The binder covers a mostly helical surface of a DUF4913 domain-containing protein from an unclassified Rhodococcus, where hydrophobic side chains lie among charged and polar ones. It is a 91-residue minibinder that meets this surface mainly with its first two helices.

Target sequence: MTDDFEPTVDGDAIDITGQWDDPEAVDEVEPERRFPDLETFVTDFFARVVNRHLSDRPGDGLTWDPRWWRHREVRERLRALWDAYEGALAASTEDPSAMSRWWLTDLDGHLKVLLDGRHGPMSHTDPDGSWTGHPALRTVPVPDGVDLDDE

Starting binder: SKKERRMIAAALESFRIIYRFNYEYYKENIEKDPNFEIPSREELFAIFTDQKEALLLGMGLENNEKAIKLLDELVEEYTKELLEELEKVKQ

Computed backbone of the complex, before any changes:
């Protein structure tokens, strides 16, 4: 009876899709993100709604590099903002204050670091775009005898 | 629906925060540069209109007639309000 088998619970379907018939998860469809990637979040929303007084002088006040993607920390902080934005947007159908917390907590917290022209990841940006960013932090290997989980 | 009302409420609050961003930006420029000119009504209207469109896009409300109408009304109100507040700062 080779044709009686329904392969719906074949491990391939479960592993490949990452979806399964868990009753607690059955009614949850992950909402499609409003912005499909980081670039569209930054260019179509973030840059259009953020308005800060930027300094003309490198190393002073607030700064923004139009080539933001050059800076690893900037990309990761903007990704965190994008992820948090999508979470707040999804929560807004149940809690309209979720978006306010995104503005006042997530956005403001990251902007304080991102735009810091003295100490931030884009500090001392040259207006002509010739500056290539700050180098990654140097590290040395952790010796085998050091236990990072020791309390 | 309840979900729609909540999303619209979130958009209105977001636009209020955007207003405060604009106010702080222009206030700082006026205070730091005595030659800074307050933008015209037409310039502020264009800025708020673009920010409204970005917000509607960001919240998936770009085709929601109620949200559009409410934010259009806020663009008119905020343009007028911001001009009035910036004149006070300049005084």
């Amino acid at each position: 009876m080779t044709d009686d088998f329904e392969p719906t619970v074949d491990g391939d379907a479960i592993d490949i899709t990452g979806q399964w018939d868990d009753p607690e998860a059955v009614d949850e469809v992950e909402p499609e993100r409003r912005f499909p990637d980081l670039e569209t979040f930054v260019t179509d929303f973030f840059a259009r709604v953020v308005n800060r007084h930027l300094s003309d002088r490198p190393g002073d006040g607030l700064t923004w590099d139009p080539r933001w993607w050059r800076h690893r920390e900037v990309r990761e902080r903007l990704r965190a903002l994008w992820d948090a934005y999508e979470g707040a947007l999804a929560a807004s159908t149940e809690d309209p204050s979720a978006m306010s917390r995104w503005w006042l907590t997530d956005l403001d917290g990251h902007l304080k670091v991102l735009l810091d022209g003295r100490h931030g990841p884009m500090s001392h940006t040259d207006p002509d775009g010739s500056w290539t960013g700050h180098p990654a932090l140097r590290t040395v290997p952790v010796p085998d005898g050091v236990d990072l989980d020791d309390e | 629906s309840k979900k729609e009302r909540r999303m619209i409420a979130a958009a209105l609050e977001s636009f209020r925060i955007i207003y405060r961003f604009n106010y702080e930006y222009y206030k700082e420029n006026i205070e730091k540069d005595p030659n800074f000119e307050i933008p015209s009504r037409e310039e502020l209207f264009a800025i708020f209109t673009d920010q409204k469109e970005a917000l509607l896009l960001g919240m998936g409300l770009e085709n929601n007639e109620k949200a559009i109408k409410l934010l259009d009304e806020l663009v008119e109100e905020y343009t007028k309000e911001l001009l009035e507040e910036l004149e006070k700062v300049k005084q």

All structures here, and the effect of every mutation, come from computational prediction rather than measurement.

## Round 1: Ala10 and Leu57

With alanine 10 to tyrosine in helix 1 and leucine 57 to phenylalanine in helix 2, predicted binding worsens sharply. Tyr10 keeps alanine's contact with target Pro96 and adds Ser92, while Phe57 adds packing against target Arg34 and Phe35. However, binder Arg6 loses its salt bridge to target Glu94, and binder Met7 leaves target Leu89 and Ser92. The tyrosine may be displacing helix 1, though the paired change leaves the cause open.

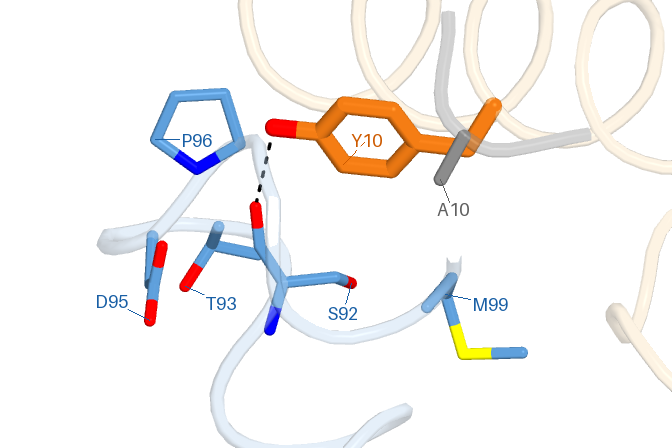
Alanine 10 to tyrosine, with the old side chain gray, the new one orange, and target residues including Ser92 and Pro96 blue. Only one of the repeated predictions is pictured each time, with dashes for its possible hydrogen bonds; the text follows the consensus of the predictions, so the two can differ.

## Round 2: Glu62

With glutamate 62 to arginine included, the binder is expected to track the running best, still the starting design, closely. This loop residue gives up its salt bridge to target Arg34 and finds no lasting partner, suggesting that the bridge contributes little.

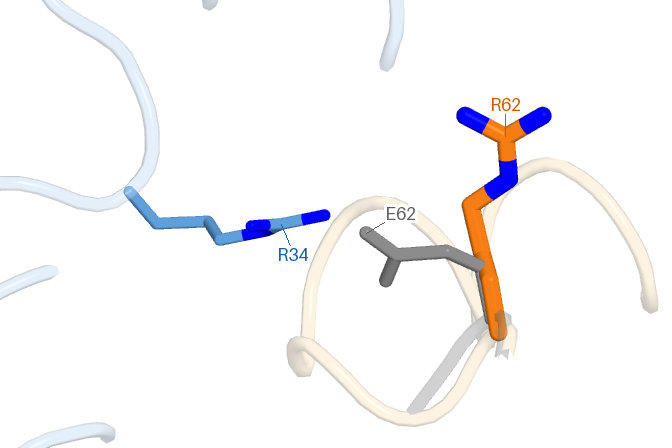
Glutamate 62 to arginine beside target Arg34.

## Round 3: Glu53 and Met59

Relative to the running best, glutamate 53 to serine plus methionine 59 to leucine, both in helix 2, is predicted to disfavor complex formation. Position 53 only grazes target Arg48 either way. Met59 rests against target Leu89 and Met99, which the shorter, branched leucine hardly reaches, and binder Met7 also loses Leu89. Lost hydrophobic packing is the likelier cause, although neither mutation is tested alone.

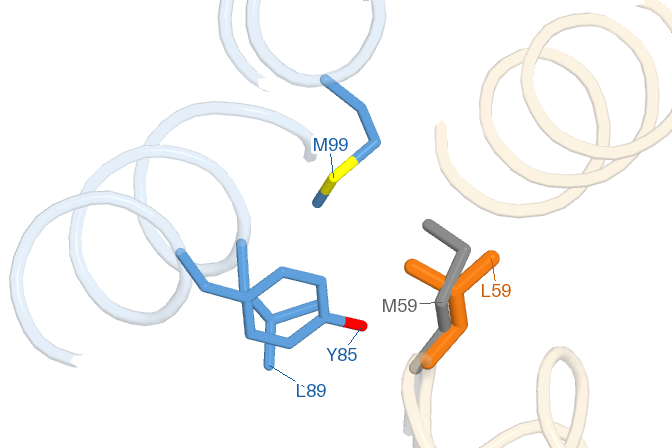
Methionine 59 to leucine near target Tyr85, Leu89 and Met99.

## Round 4: Ala54

Predicted binding with alanine 54 to lysine worsens greatly. Ala54, in helix 2, sits against target Arg48, and the variant cannot be placed reliably on the target. A long, positive side chain plausibly both crowds and repels that arginine.

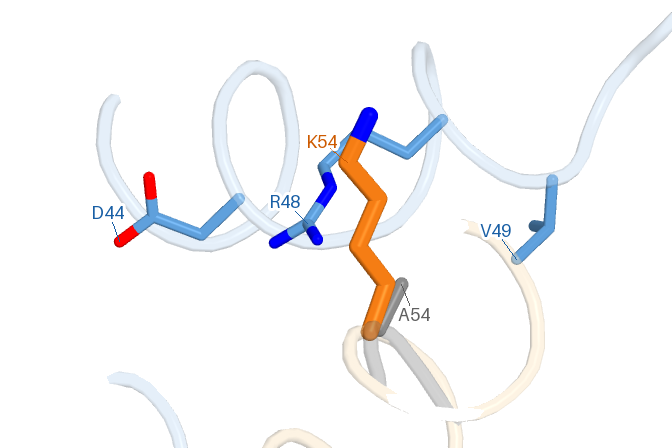
Alanine 54 to lysine, overlaid on the earlier pose, near target Asp44, Arg48 and Val49.

## Round 5: Asn29

Carrying asparagine 29 to glutamine, the binder is predicted to keep pace with the running best. Asn29, late in helix 1, touches and hydrogen-bonds to target His53. The longer amide holds no stable contact, so that interaction appears dispensable.

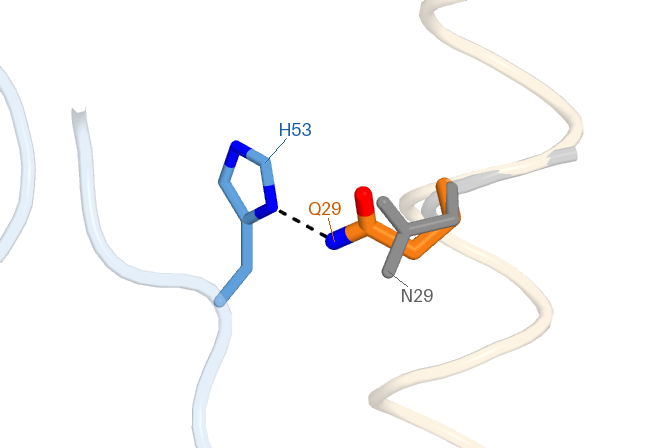
Asparagine 29 to glutamine beside target His53.

## Round 6: Ala10

Compared with the running best, alanine 10 to glutamate seems to disfavor the modelled complex. Glu10 retains target Pro96, adds Ser92 and Met99, and hydrogen-bonds to the Met99 backbone, but binder Arg6 loses its packing against target Thr93 and Pro96. As with tyrosine, a larger residue here comes with losses nearby, suggesting a space sized for alanine.

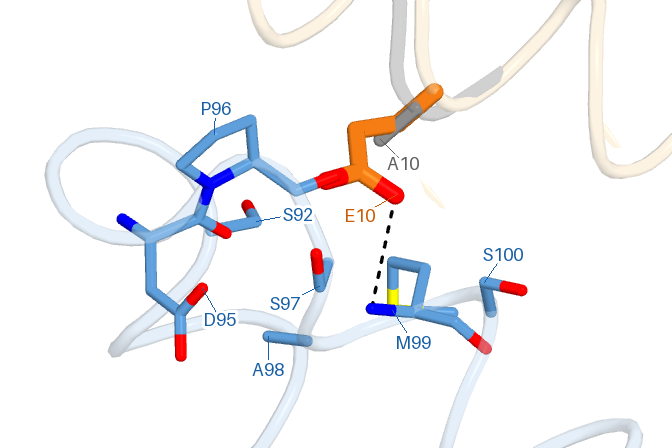
Alanine 10 to glutamate near target Ser92, Pro96 and Met99.

## Round 7: Ile17

Computed binding with isoleucine 17 to alanine worsens. From the middle of helix 1, isoleucine spans target Ser100, Trp103 and Leu104, whereas alanine reaches only Trp103. Binder Met59 also loses target Met99. This patch apparently needs more nonpolar bulk than a methyl group offers.

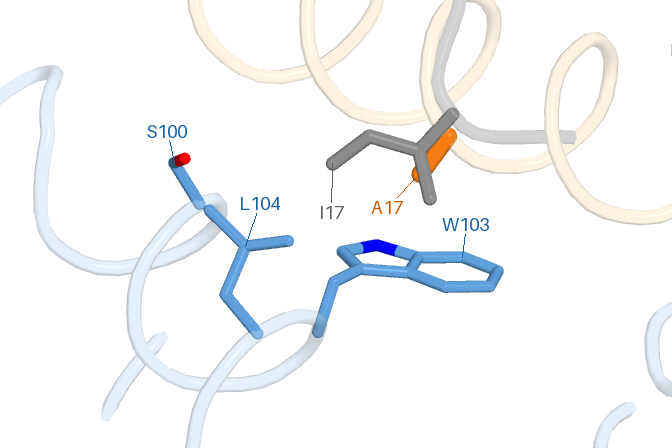
Isoleucine 17 to alanine near target Ser100, Trp103 and Leu104.

## Round 8: Ser14

As long as serine 14 to aspartate is included, the binder is expected to fall far behind the running best. Both residues touch and hydrogen-bond to target Trp103. Elsewhere, binder Arg6 loses target Pro96 and its bridge to Glu94, while binder Leu57 gains target Phe35. The likely problem is the cost of stripping water from a carboxylate in hydrophobic surroundings.

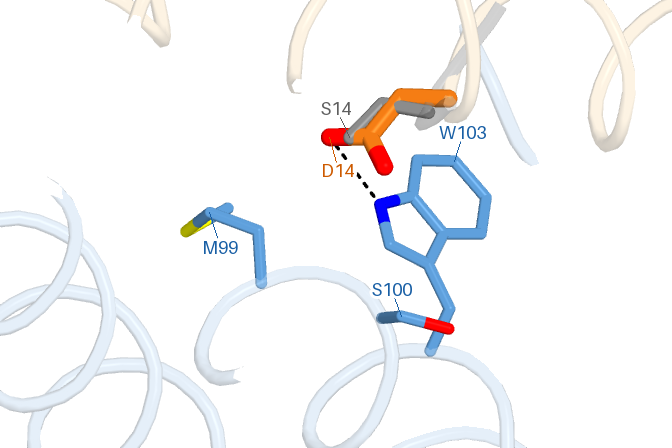
Serine 14 to aspartate near target Met99, Ser100 and Trp103.

## Round 9: Gly60

Relative to the running best, glycine 60 to tyrosine is predicted to disfavor complex formation strongly. The glycine, in the loop after helix 2, only brushes target Arg34. The variant has no trustworthy pose, so contacts cannot explain the result, though the large ring may simply not fit.

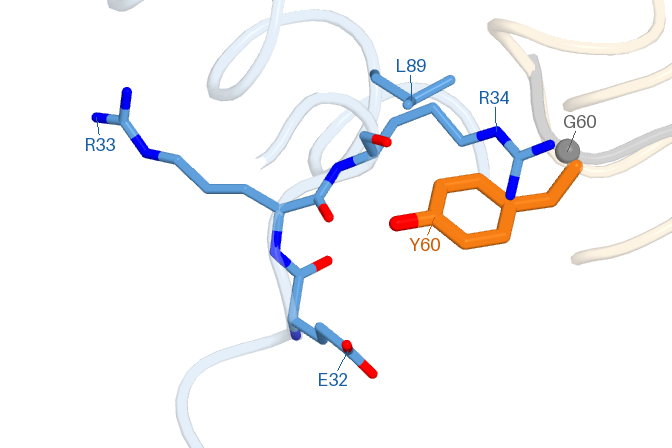
Glycine 60 to tyrosine, overlaid on the earlier pose, near target Arg34 and Leu89.

## Round 10: Arg6

Predicted binding with arginine 6 to glutamine holds. Early in helix 1, glutamine still lies against target Thr93, Glu94 and Pro96, and the hydrogen bond moves from the backbone of Thr93 to that of Glu94. The salt bridge to Glu94 disappears at no evident cost. The starting design remains the running best.

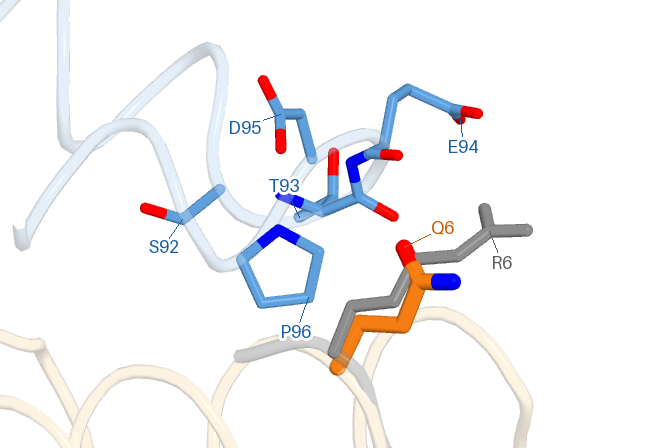
Arginine 6 to glutamine near target Thr93, Glu94 and Pro96.

## Round 11: Phe21

With phenylalanine 21 to methionine included, the binder is predicted to outbind the running best. This helix 1 position keeps target Trp103 and exchanges Leu107 for Arg52. A flexible hydrophobic chain may settle beside the tryptophan more easily than a rigid ring does. Met21 is carried forward.

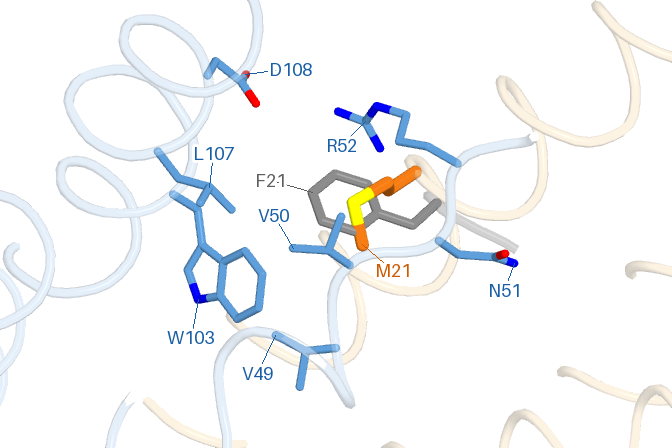
Phenylalanine 21 to methionine near target Arg52, Trp103 and Leu107.

## Round 12: Arg6 and Leu57

Against the running best, arginine 6 to serine together with leucine 57 to glutamate seems to favor the modelled complex. Ser6 gives up target Glu94 and Pro96, stays against Thr93 and hydrogen-bonds to the Ser92 backbone. Binder Met7 and Ala9 gain target Thr93 and Pro96 respectively, as though helix 1 sits closer. Glu57 keeps its backbone hydrogen bond to target Arg34 and adds a salt bridge to Arg48. Either mutation could be responsible, and both are carried forward.

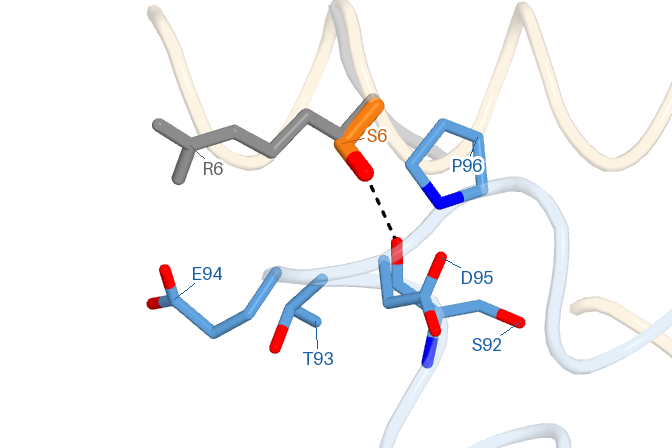
Arginine 6 to serine near target Ser92, Thr93 and Glu94.

## Round 13: Glu62

Computed binding with glutamate 62 to glutamine holds. A neutral hydrogen bond replaces the salt bridge to target Arg34, again suggesting that charge matters little here. The running best keeps Glu62.

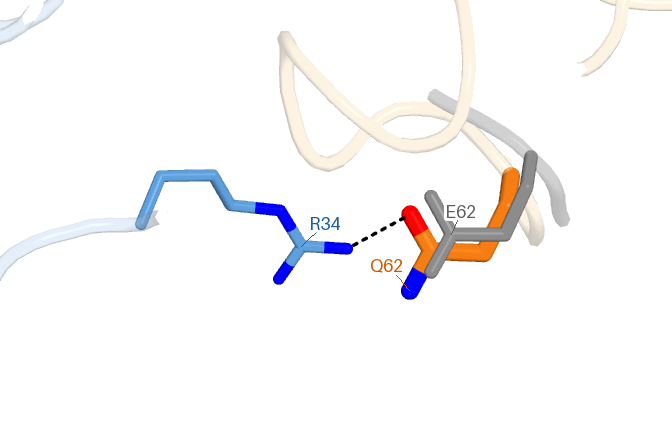
Glutamate 62 to glutamine beside target Arg34.

## Round 14: Gly60

With glycine 60 to valine, the binder is expected to stay level with the running best. Valine makes fuller contact with target Arg34, while binder Glu62 loses its bridge to that residue. The loop evidently tolerates a modest side chain, pointing to size as tyrosine's problem. Gly60 stays.

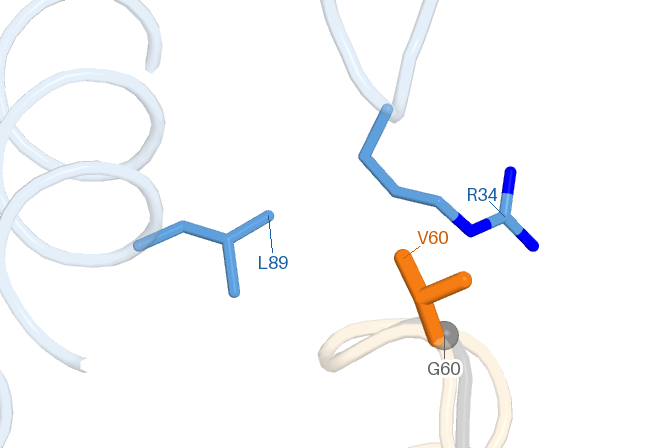
Glycine 60 to valine near target Arg34 and Leu89.

## Round 15: Leu55

Relative to the running best, leucine 55 to alanine is predicted to disfavor complex formation heavily. Leu55, in helix 2, presses against target Phe45, which alanine scarcely reaches. A new salt bridge from binder Glu53 to target Arg48 does not compensate. The truncation probably leaves a hydrophobic cavity.

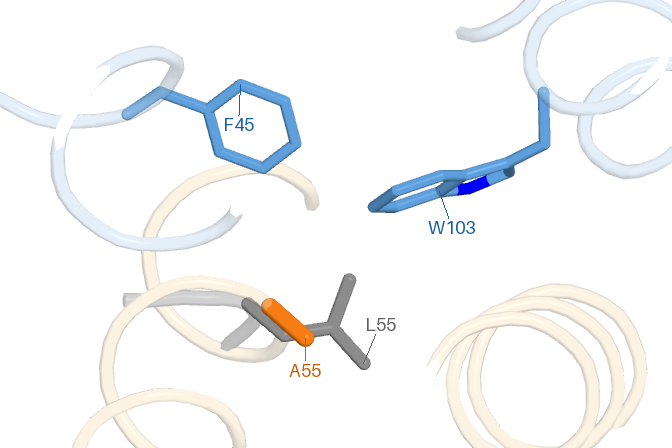
Leucine 55 to alanine near target Phe45 and Trp103.

## Round 16: Ser6

Predicted binding with serine 6 to glycine worsens. The hydrogen bond to the target's Ser92 backbone and the packing against Thr93 give way to glancing contacts. Glycine's flexibility may also loosen the start of helix 1.

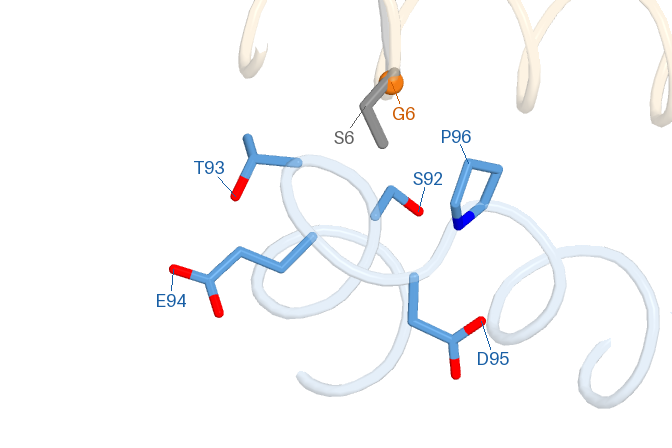
Serine 6 to glycine near target Ser92, Thr93 and Pro96.

## Round 17: Glu13 and Glu57

With glutamate 13 to alanine and glutamate 57 to phenylalanine included, the binder is expected to track the running best closely. Position 13, in helix 1, loses only a faint contact with target Ser100. Phe57 keeps the backbone hydrogen bond and trades the bridge to target Arg48 for packing against Arg34 and Phe35, perhaps an even exchange. That casts further suspicion on Tyr10 in round 1. Neither mutation is kept.

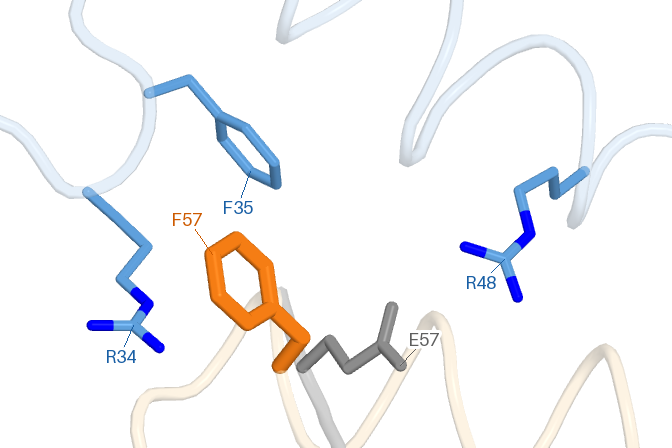
Glutamate 57 to phenylalanine near target Arg34, Phe35 and Arg48.

## Round 18: Tyr25

Relative to the running best, tyrosine 25 to aspartate seems to favor the modelled complex. Tyr25, in helix 1, lies along target Asn51, Arg52 and His53. Aspartate keeps the latter two and hydrogen-bonds to both the backbone and side chain of His53. Binder Tyr26 and Phe36 now reach that histidine and binder Met21 gains target Leu107, although binder Asn22 and Asn29 lose their hydrogen bonds to target Asn51 and His53. A short acid probably suits this basic loop and lets its neighbors approach. Asp25 is kept.

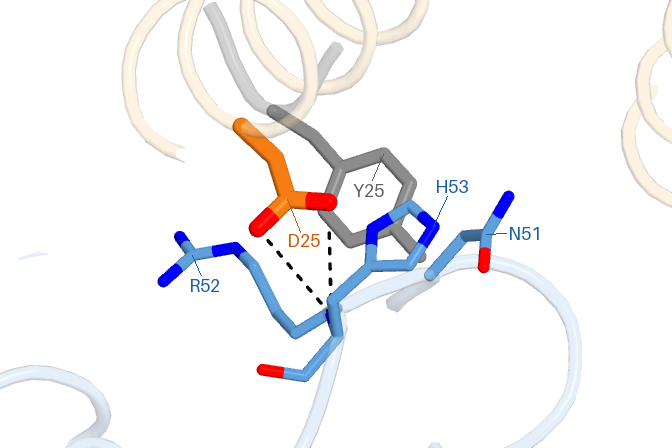
Tyrosine 25 to aspartate near target Asn51, Arg52 and His53.

## The overall best

The best design combines arginine 6 to serine, phenylalanine 21 to methionine, tyrosine 25 to aspartate and leucine 57 to glutamate. Its predicted binding is far better than the starting design's, and its interface is modelled with confidence.

Final binder: SKKERSMIAAALESFRIIYRMNYEDYKENIEKDPNFEIPSREELFAIFTDQKEALLEGMGLENNEKAIKLLDELVEEYTKELLEELEKVKQ

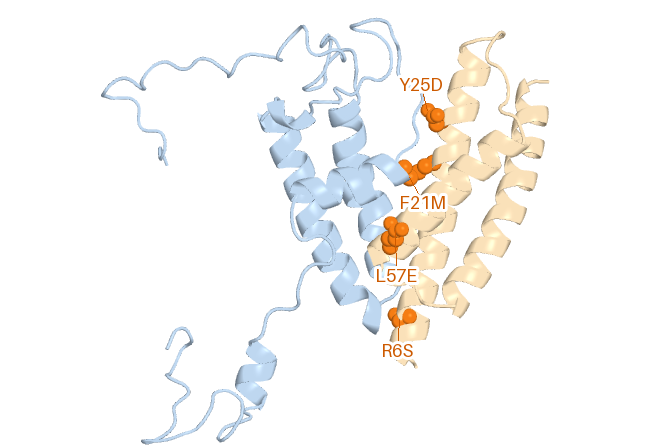
The final complex, with the target pale blue, the binder pale orange and side chains that differ from the start as orange spheres.

The predictions favor a binder with a well-filled hydrophobic center: Ile17 and a flexible Met21 around target Trp103, Leu55 against target Phe45, and probably a long Met59 reaching target Leu89 and Met99. Around that center, they favor short polar side chains that hydrogen-bond to the target's backbone, with binder Ser6 at target Ser92 and binder Asp25 at target His53. Binder position 57 appears to accept either an acid or an aromatic ring, and positions 29 and 62 tolerate the polar replacements tried.

They also favor keeping binder Ala10, Ser14 and Ala54 small and uncharged. The changes to avoid, by these predictions, are bulk or charge at those sites, a large ring at 60, glycine at 6, and trimming the hydrophobic side chains at 17 and 55.